Interviewer: A leucine juts from a loop of our target, a RidA family protein from Pseudomonadota, with a proline beside it. Facing them is a 63-residue minibinder.

The target's sequence is: MSDIQYVETSPRYSKAVIHGDTVYLAGQVADDPGGTVQDQMRQILAQIDALLARCGTDKSRLLSAMVLLKDMRDLEAINPLWDAWVVPGRAPTRTPSEARLALPGYLVEVQVTAAR

The binder starts as: VSQERIDRVKRVIGYSLMLVEDPGNRAGLKRALRVINGANEAEMRAIEAFVKALWKEVQERNQ

Predicted structure:
């Protein structure tokens, strides 16, 4: 218990939780859902970069990723952004899946874990 | 102000009107829709700021 840190905590959830050498991020959705799935993905990847830095780590230390899509047909649209973003030779595990997301504007959500 | 920028904001206004119940905020969203097509840069930035802040509140309430 003494090894758990909570980052950007509200009554309902934390944006990140650090337990020992592992960082768990809340699922990230775009702050502005008005654009394309690519526009949303760009925002999400930047948000992940910022949160990982807040936790003392970065995307070269990613462990796992879950990519949730409103429509699986959008996977090919976001894969080039993902491929350009990951560090060569250090891509995390990745599970793309279709899901109904929490609010009507969201097209994509990404949840990651990382080593610290 | 480009049509693409206007359309993006209109979509978020639409999402917000599906979820926002507060009459003052709903009136503000409807006012933004009435004026956005003719907004200059300063007016557009003000509309964007209002819509962004309200959507953030919606996100926080539903997360």

How do they meet?

Designer: Every structure and outcome here is a computed prediction, not an assay measurement. The binder's first helix lies against the target's P33 to G35 and L103 to G105 loop stretches. Its third helix meets that leucine, L103, along with the target's P33 and Y106.

Interviewer: The first swap is R8F. On helix 1, R8 rests against the target's G34 and G35 and forms a salt bridge with D39. What's the predicted effect on binding?

Designer: Negative, strongly so. No reliable bound arrangement emerges, so the new contacts are unknown. A rigid, nonpolar ring probably suits this patch of backbone and acidic groups poorly.

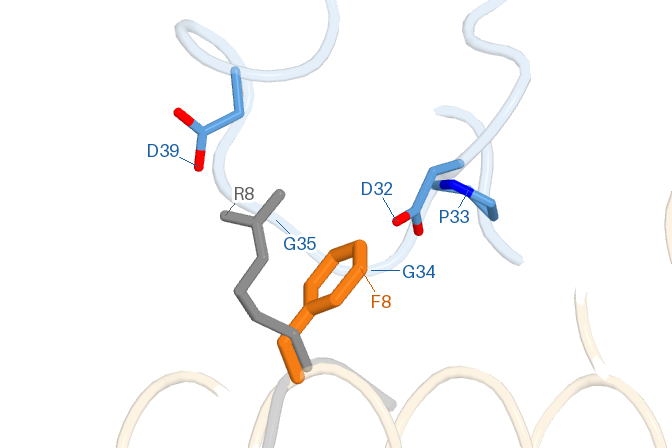
R8F is overlaid on the earlier design's pose near target residues D32, G34, G35 and D39, with the old side chain gray, the new one orange and the target's residues blue. Throughout, dashed lines are the polar contacts of just the one model drawn; a bond that most other predictions lack is treated as absent in the text.

Interviewer: Does R8Q, replacing the same salt-bridging arginine, impair binding?

Designer: No, predicted binding is left intact. Glutamine loses the bridge but stays against both target glycines, suggesting that a flexible polar chain can suffice. The starting design remains the current lead.

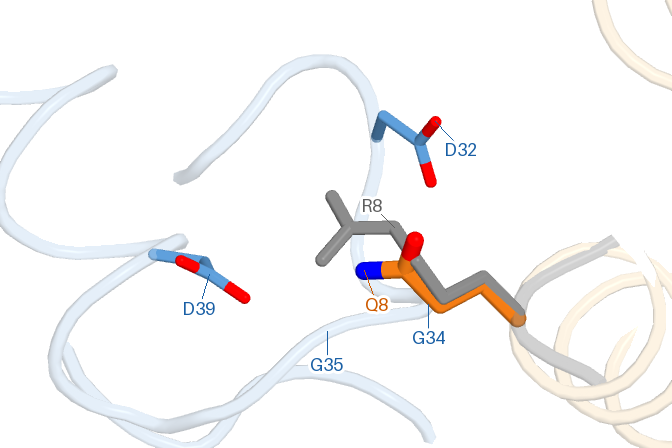
R8Q is shown with target residues D32, G34, G35 and D39.

Interviewer: On helix 3, Q59 hydrogen-bonds to the target's Y106 and the backbone of A30. Does Q59Y lose or gain affinity?

Designer: It gains predicted affinity and becomes the current lead. Tyrosine trades those bonds for packing against the target's V29, L103 and Y106, while the binder's W55 gains a hydrogen bond to Y106. The ring likely covers this largely nonpolar patch better than an amide can.

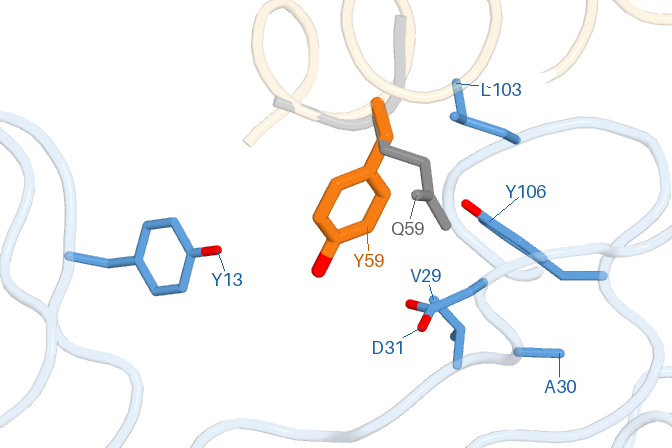
Q59Y is shown with target residues V29, A30, L103 and Y106.

Interviewer: Y15, on helix 1, lies across the target's P33, P104 and G105. Explain what Y15D does.

Designer: It severely impairs modelled binding, and the candidate cannot be placed on the target with confidence. Aromatic rings stack well against prolines. Aspartate presumably removes that surface and adds a charge that is costly to bury.

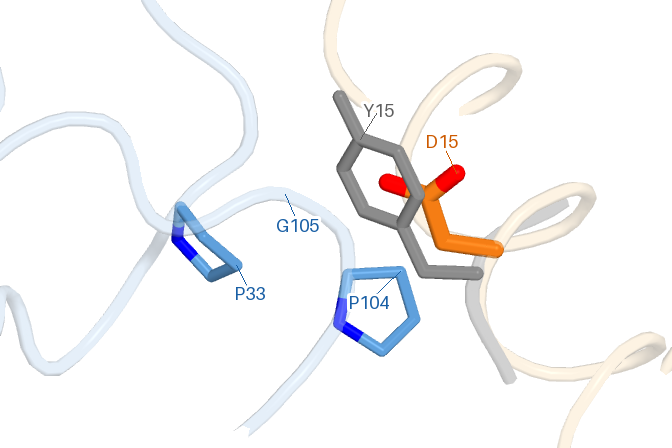
Y15D is overlaid on the earlier design's pose beside target residues P33, P104 and G105.

Interviewer: A turn along that helix, M18 touches the target's P104. What's the verdict on M18E?

Designer: Indifferent: no real change is predicted, so methionine stays. Glutamate still reaches P104, perhaps using its carbon stem while its charge stays in water.

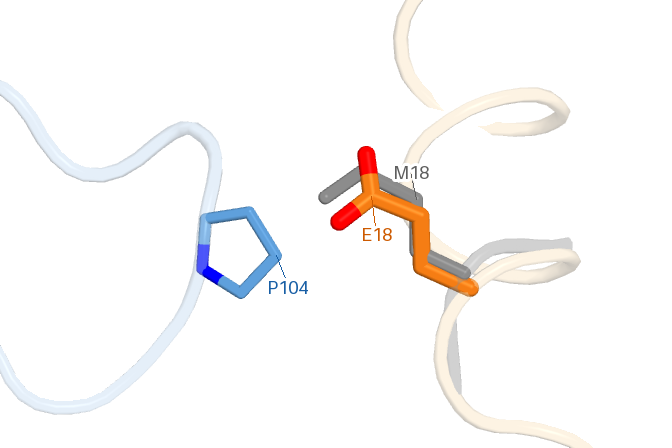
M18E is shown beside the target's P104.

Interviewer: Its neighbor L19 also rests on the target's P104 in the current lead. Would L19V hurt the binder's grip?

Designer: No, it is expected to improve it, and the swap carries forward. Valine keeps the P104 contact, and the binder's V58 regains contact with the target's L103. A shorter side chain may let the helices settle more snugly around that loop.

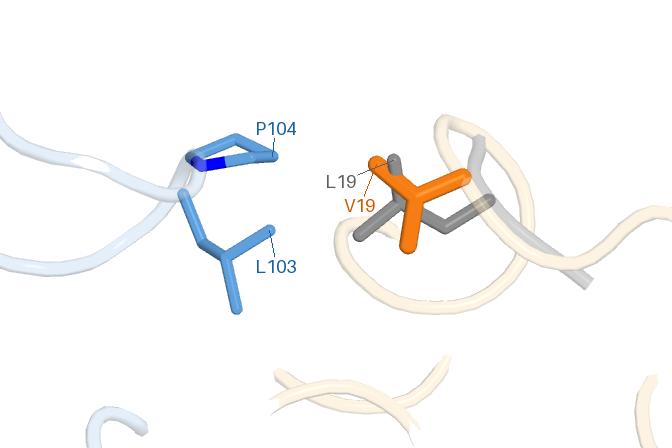
L19V is shown with target residues L103 and P104.

Interviewer: W55, on helix 3, touches the target's P33, L103 and Y106, and hydrogen-bonds to that tyrosine. What's the effect of W55I?

Designer: Negative, by prediction. Isoleucine retains only L103. The binder's V19 picks up the target's L103 and its Y59 picks up A102, while its N62 loses L103. Those adjustments apparently cannot replace tryptophan's broad ring and hydrogen-bond donor, so W55 stays.

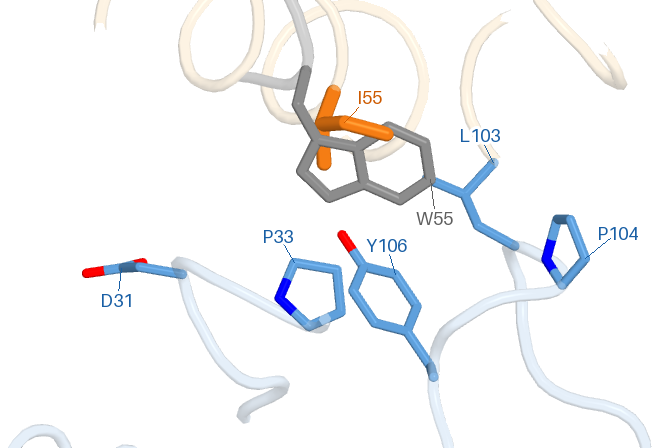
W55I is shown with target residues P33, L103, P104 and Y106.

Interviewer: A46, also on helix 3, has no consistent contact with the target. Does A46V impair binding?

Designer: No, computed binding is about the same. Valine makes no lasting contact either, which probably explains the indifference. The current lead keeps alanine.

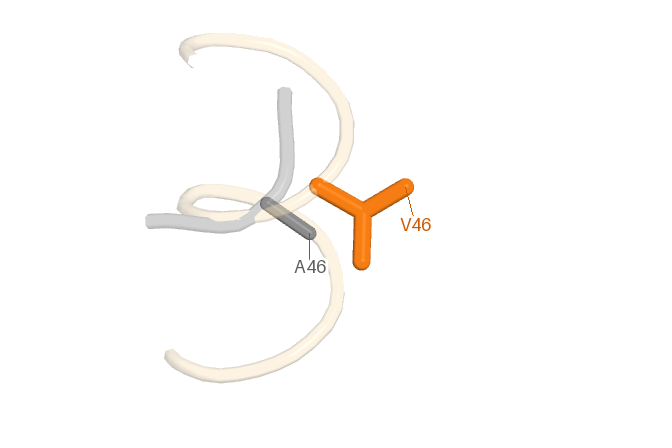
A46V is shown with no target residue near enough to draw.

Interviewer: This candidate combines M18E, V19Y and N62Y. The binder's M18 and V19 touch the target's P104, and N62, on helix 3, touches its L103. Is affinity lost or gained?

Designer: Much predicted affinity is lost, and none of these swaps is kept. Both new tyrosines meet L103, and Y19 also meets P104, but the binder's E18 and Y15 lose their contacts with P104. Added bulk may push the loop away from helix 1, though no single swap can be blamed.

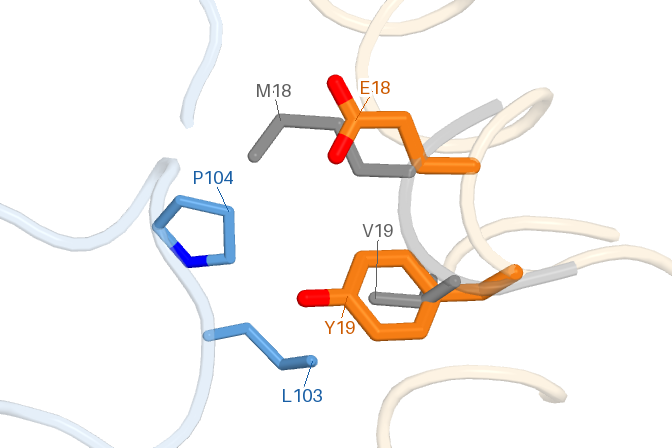
V19Y and M18E are shown with target residues L103 and P104.

Interviewer: Explain what N62S does by itself, shortening the asparagine that touches the target's L103.

Designer: It enhances predicted binding and joins the current lead. Serine still touches L103, so the contacts don't explain the gain. A smaller residue may simply fit more easily at the helix's end.

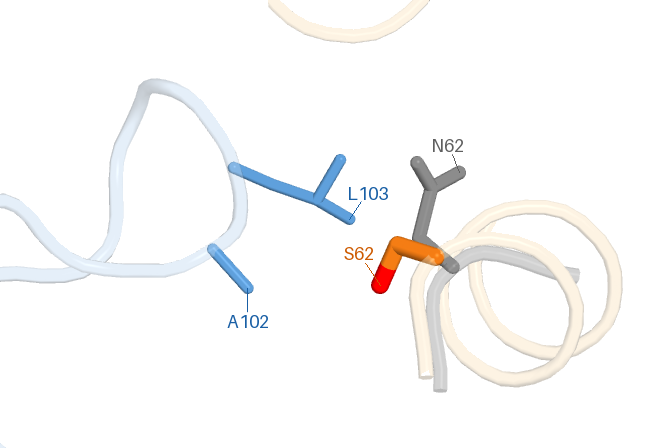
N62S is shown with target residues A102 and L103.

Interviewer: Next door, the binder's R61 hydrogen-bonds through its backbone to the target's R12. What's the verdict on R61K?

Designer: Indifferent, with no real change in modelled binding. Lysine keeps the bond, as is reasonable for a main-chain interaction, and preserves the positive charge. Arginine stays.

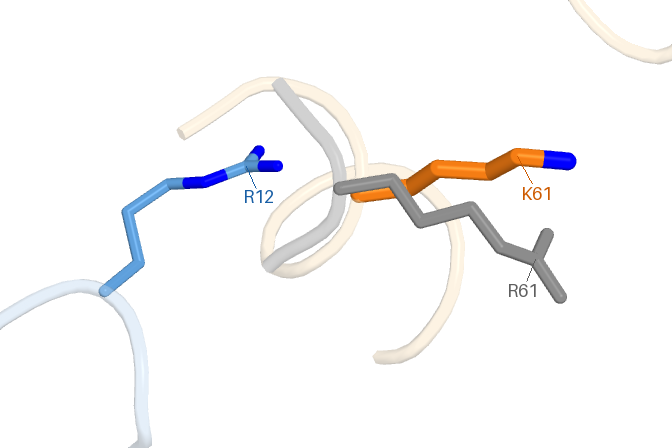
R61K is shown beside the target's R12.

Interviewer: M18E returns, now with V19 and S62 in the binder and methionine still against the target's P104. Would it hurt the grip?

Designer: No, binding is expected to hold steady. Glutamate again touches P104, suggesting that this contact doesn't need methionine. The current lead is unchanged.

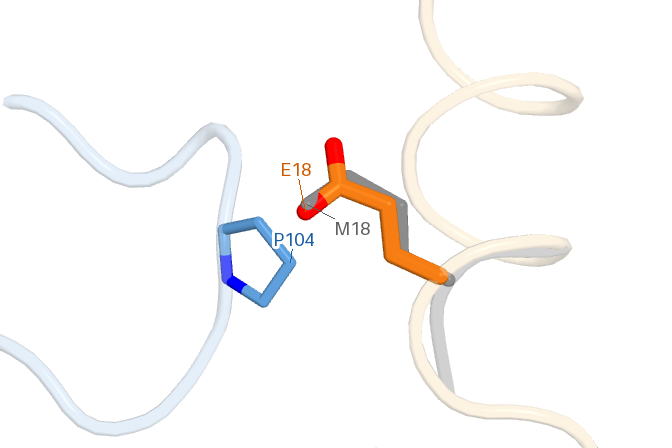
M18E is shown next to the target's P104.

Interviewer: The binder's R8 now forms salt bridges with the target's D32 and D39 and rests against G34. What's the effect of R8T?

Designer: Negative, in the prediction, so R8 stays. Threonine keeps G34 but neither bridge. Since glutamine is tolerated in the starting design, lost charge may be only part of the reason. Threonine is also short, branched near the backbone and less suited to a helix.

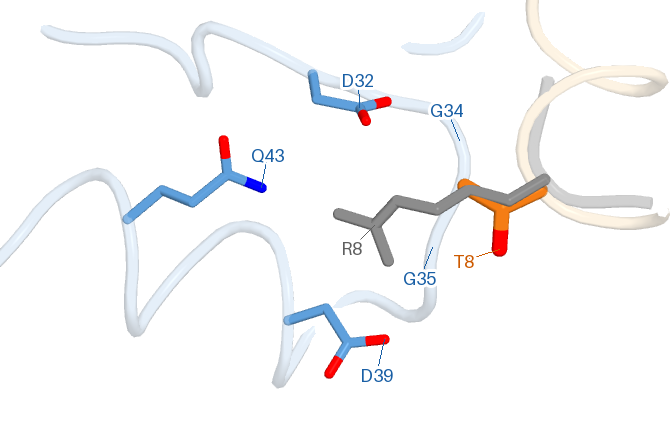
R8T is shown with target residues D32, G34, G35, D39 and Q43.

Interviewer: Take M18F, W55I and Y59W together. On the target, methionine touches P104, tryptophan spans P33, L103 and Y106, and tyrosine meets V29, L103 and Y106. Does the combination impair binding?

Designer: Yes, predicted binding is badly impaired, with no dependable arrangement from which to read contacts. W55I is unfavorable alone and plausibly contributes. A tryptophan at 59 doesn't rescue this candidate, but its own effect, like that of M18F, is unresolved.

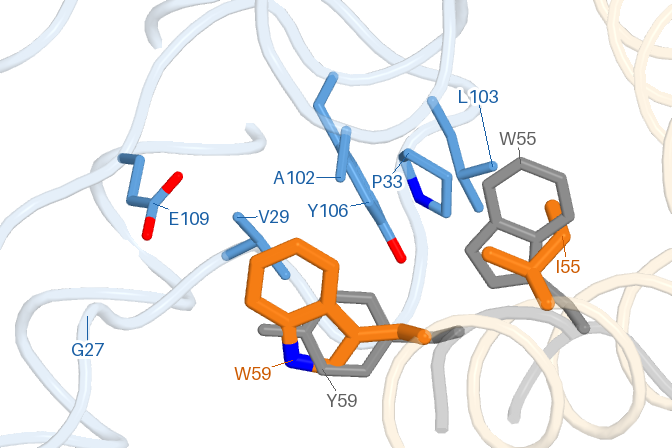
Y59W and W55I are shown with target residues including V29, P33, L103 and Y106.

Interviewer: Y15F removes the hydroxyl from the ring lying over the target's P33, P104 and G105. Does it lose or gain affinity against the current lead?

Designer: Neither, as modelled, so tyrosine stays. Phenylalanine keeps those contacts, although the binder's E60 stops packing against the target's Y13. Set beside Y15D, this suggests that the ring matters and the hydroxyl is dispensable.

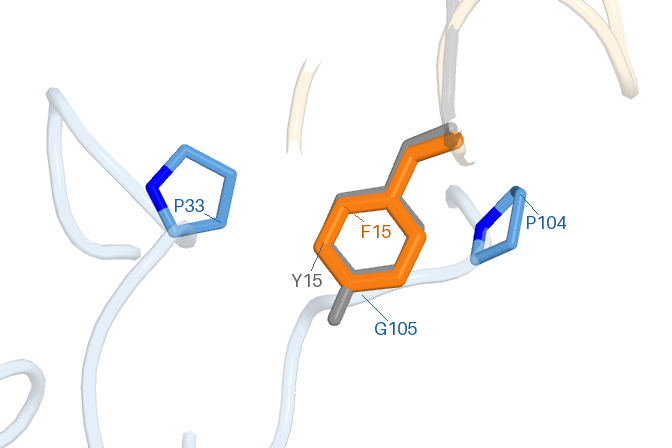
Y15F is shown with target residues P33, P104 and G105.

Interviewer: Explain what Y15F, M18E and V58L do together. The binder's Y15 covers those same target residues, its M18 touches P104, and its V58, on helix 3, touches L103.

Designer: They enhance predicted binding, and all three enter the current lead. F15 and E18 preserve their predecessors' contacts, L58 only grazes L103, and the binder's R11 loses packing against the target's G34. Those contacts don't explain the gain. Y15F and M18E are each neutral alone, which points to V58L or a joint effect, but no candidate isolates V58L.

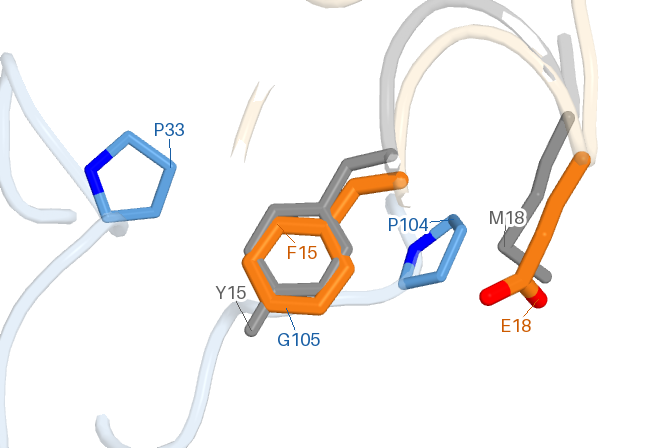
Y15F and M18E are shown with target residues P33, P104 and G105.

Interviewer: Which design comes out best overall?

Designer: That last candidate, carrying Y15F, M18E, L19V, V58L, Q59Y and N62S. It is predicted to bind far better than the starting design, and its interface is modelled with confidence.

Its sequence is: VSQERIDRVKRVIGFSLEVVEDPGNRAGLKRALRVINGANEAEMRAIEAFVKALWKELYERSQ

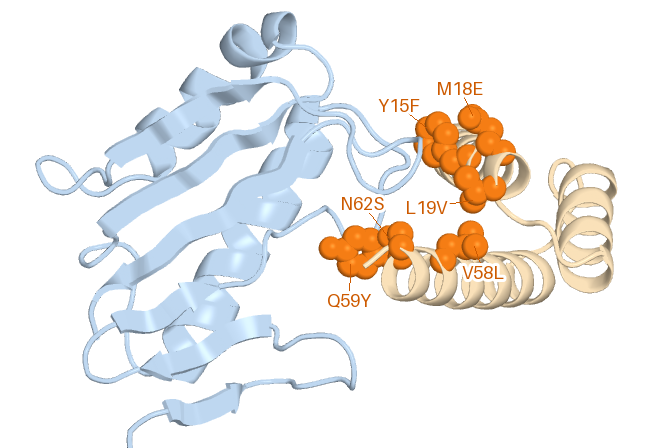
The final complex is shown with the target pale blue, the binder pale orange and the side chains that differ from the start as orange spheres.

Interviewer: So what does this target want from a binder?

Designer: The predictions favor aromatic side chains against its nonpolar loop surfaces, with binder positions 15, 55 and 59 carrying the interface. Position 15 takes phenylalanine or tyrosine over the target's P33, P104 and G105. Tryptophan at 55 spans the target's P33, L103 and Y106 and hydrogen-bonds to Y106. Tyrosine at 59 extends that packing to the target's V29.

Beside those rings, smaller residues are favored: valine at 19 against the target's P104, and serine at 62 against its L103. Position 8 suits a long polar side chain, with arginine reaching the target's D32 and D39. Leucine at 58 is supported only in combination, while positions 18, 46 and 61 tolerate the single swaps seen here.

The predictions argue against aspartate in place of the ring at 15, isoleucine in place of the tryptophan at 55, and phenylalanine or threonine at 8. They also suggest caution about crowding the target's L103 and P104 with large rings at both 19 and 62.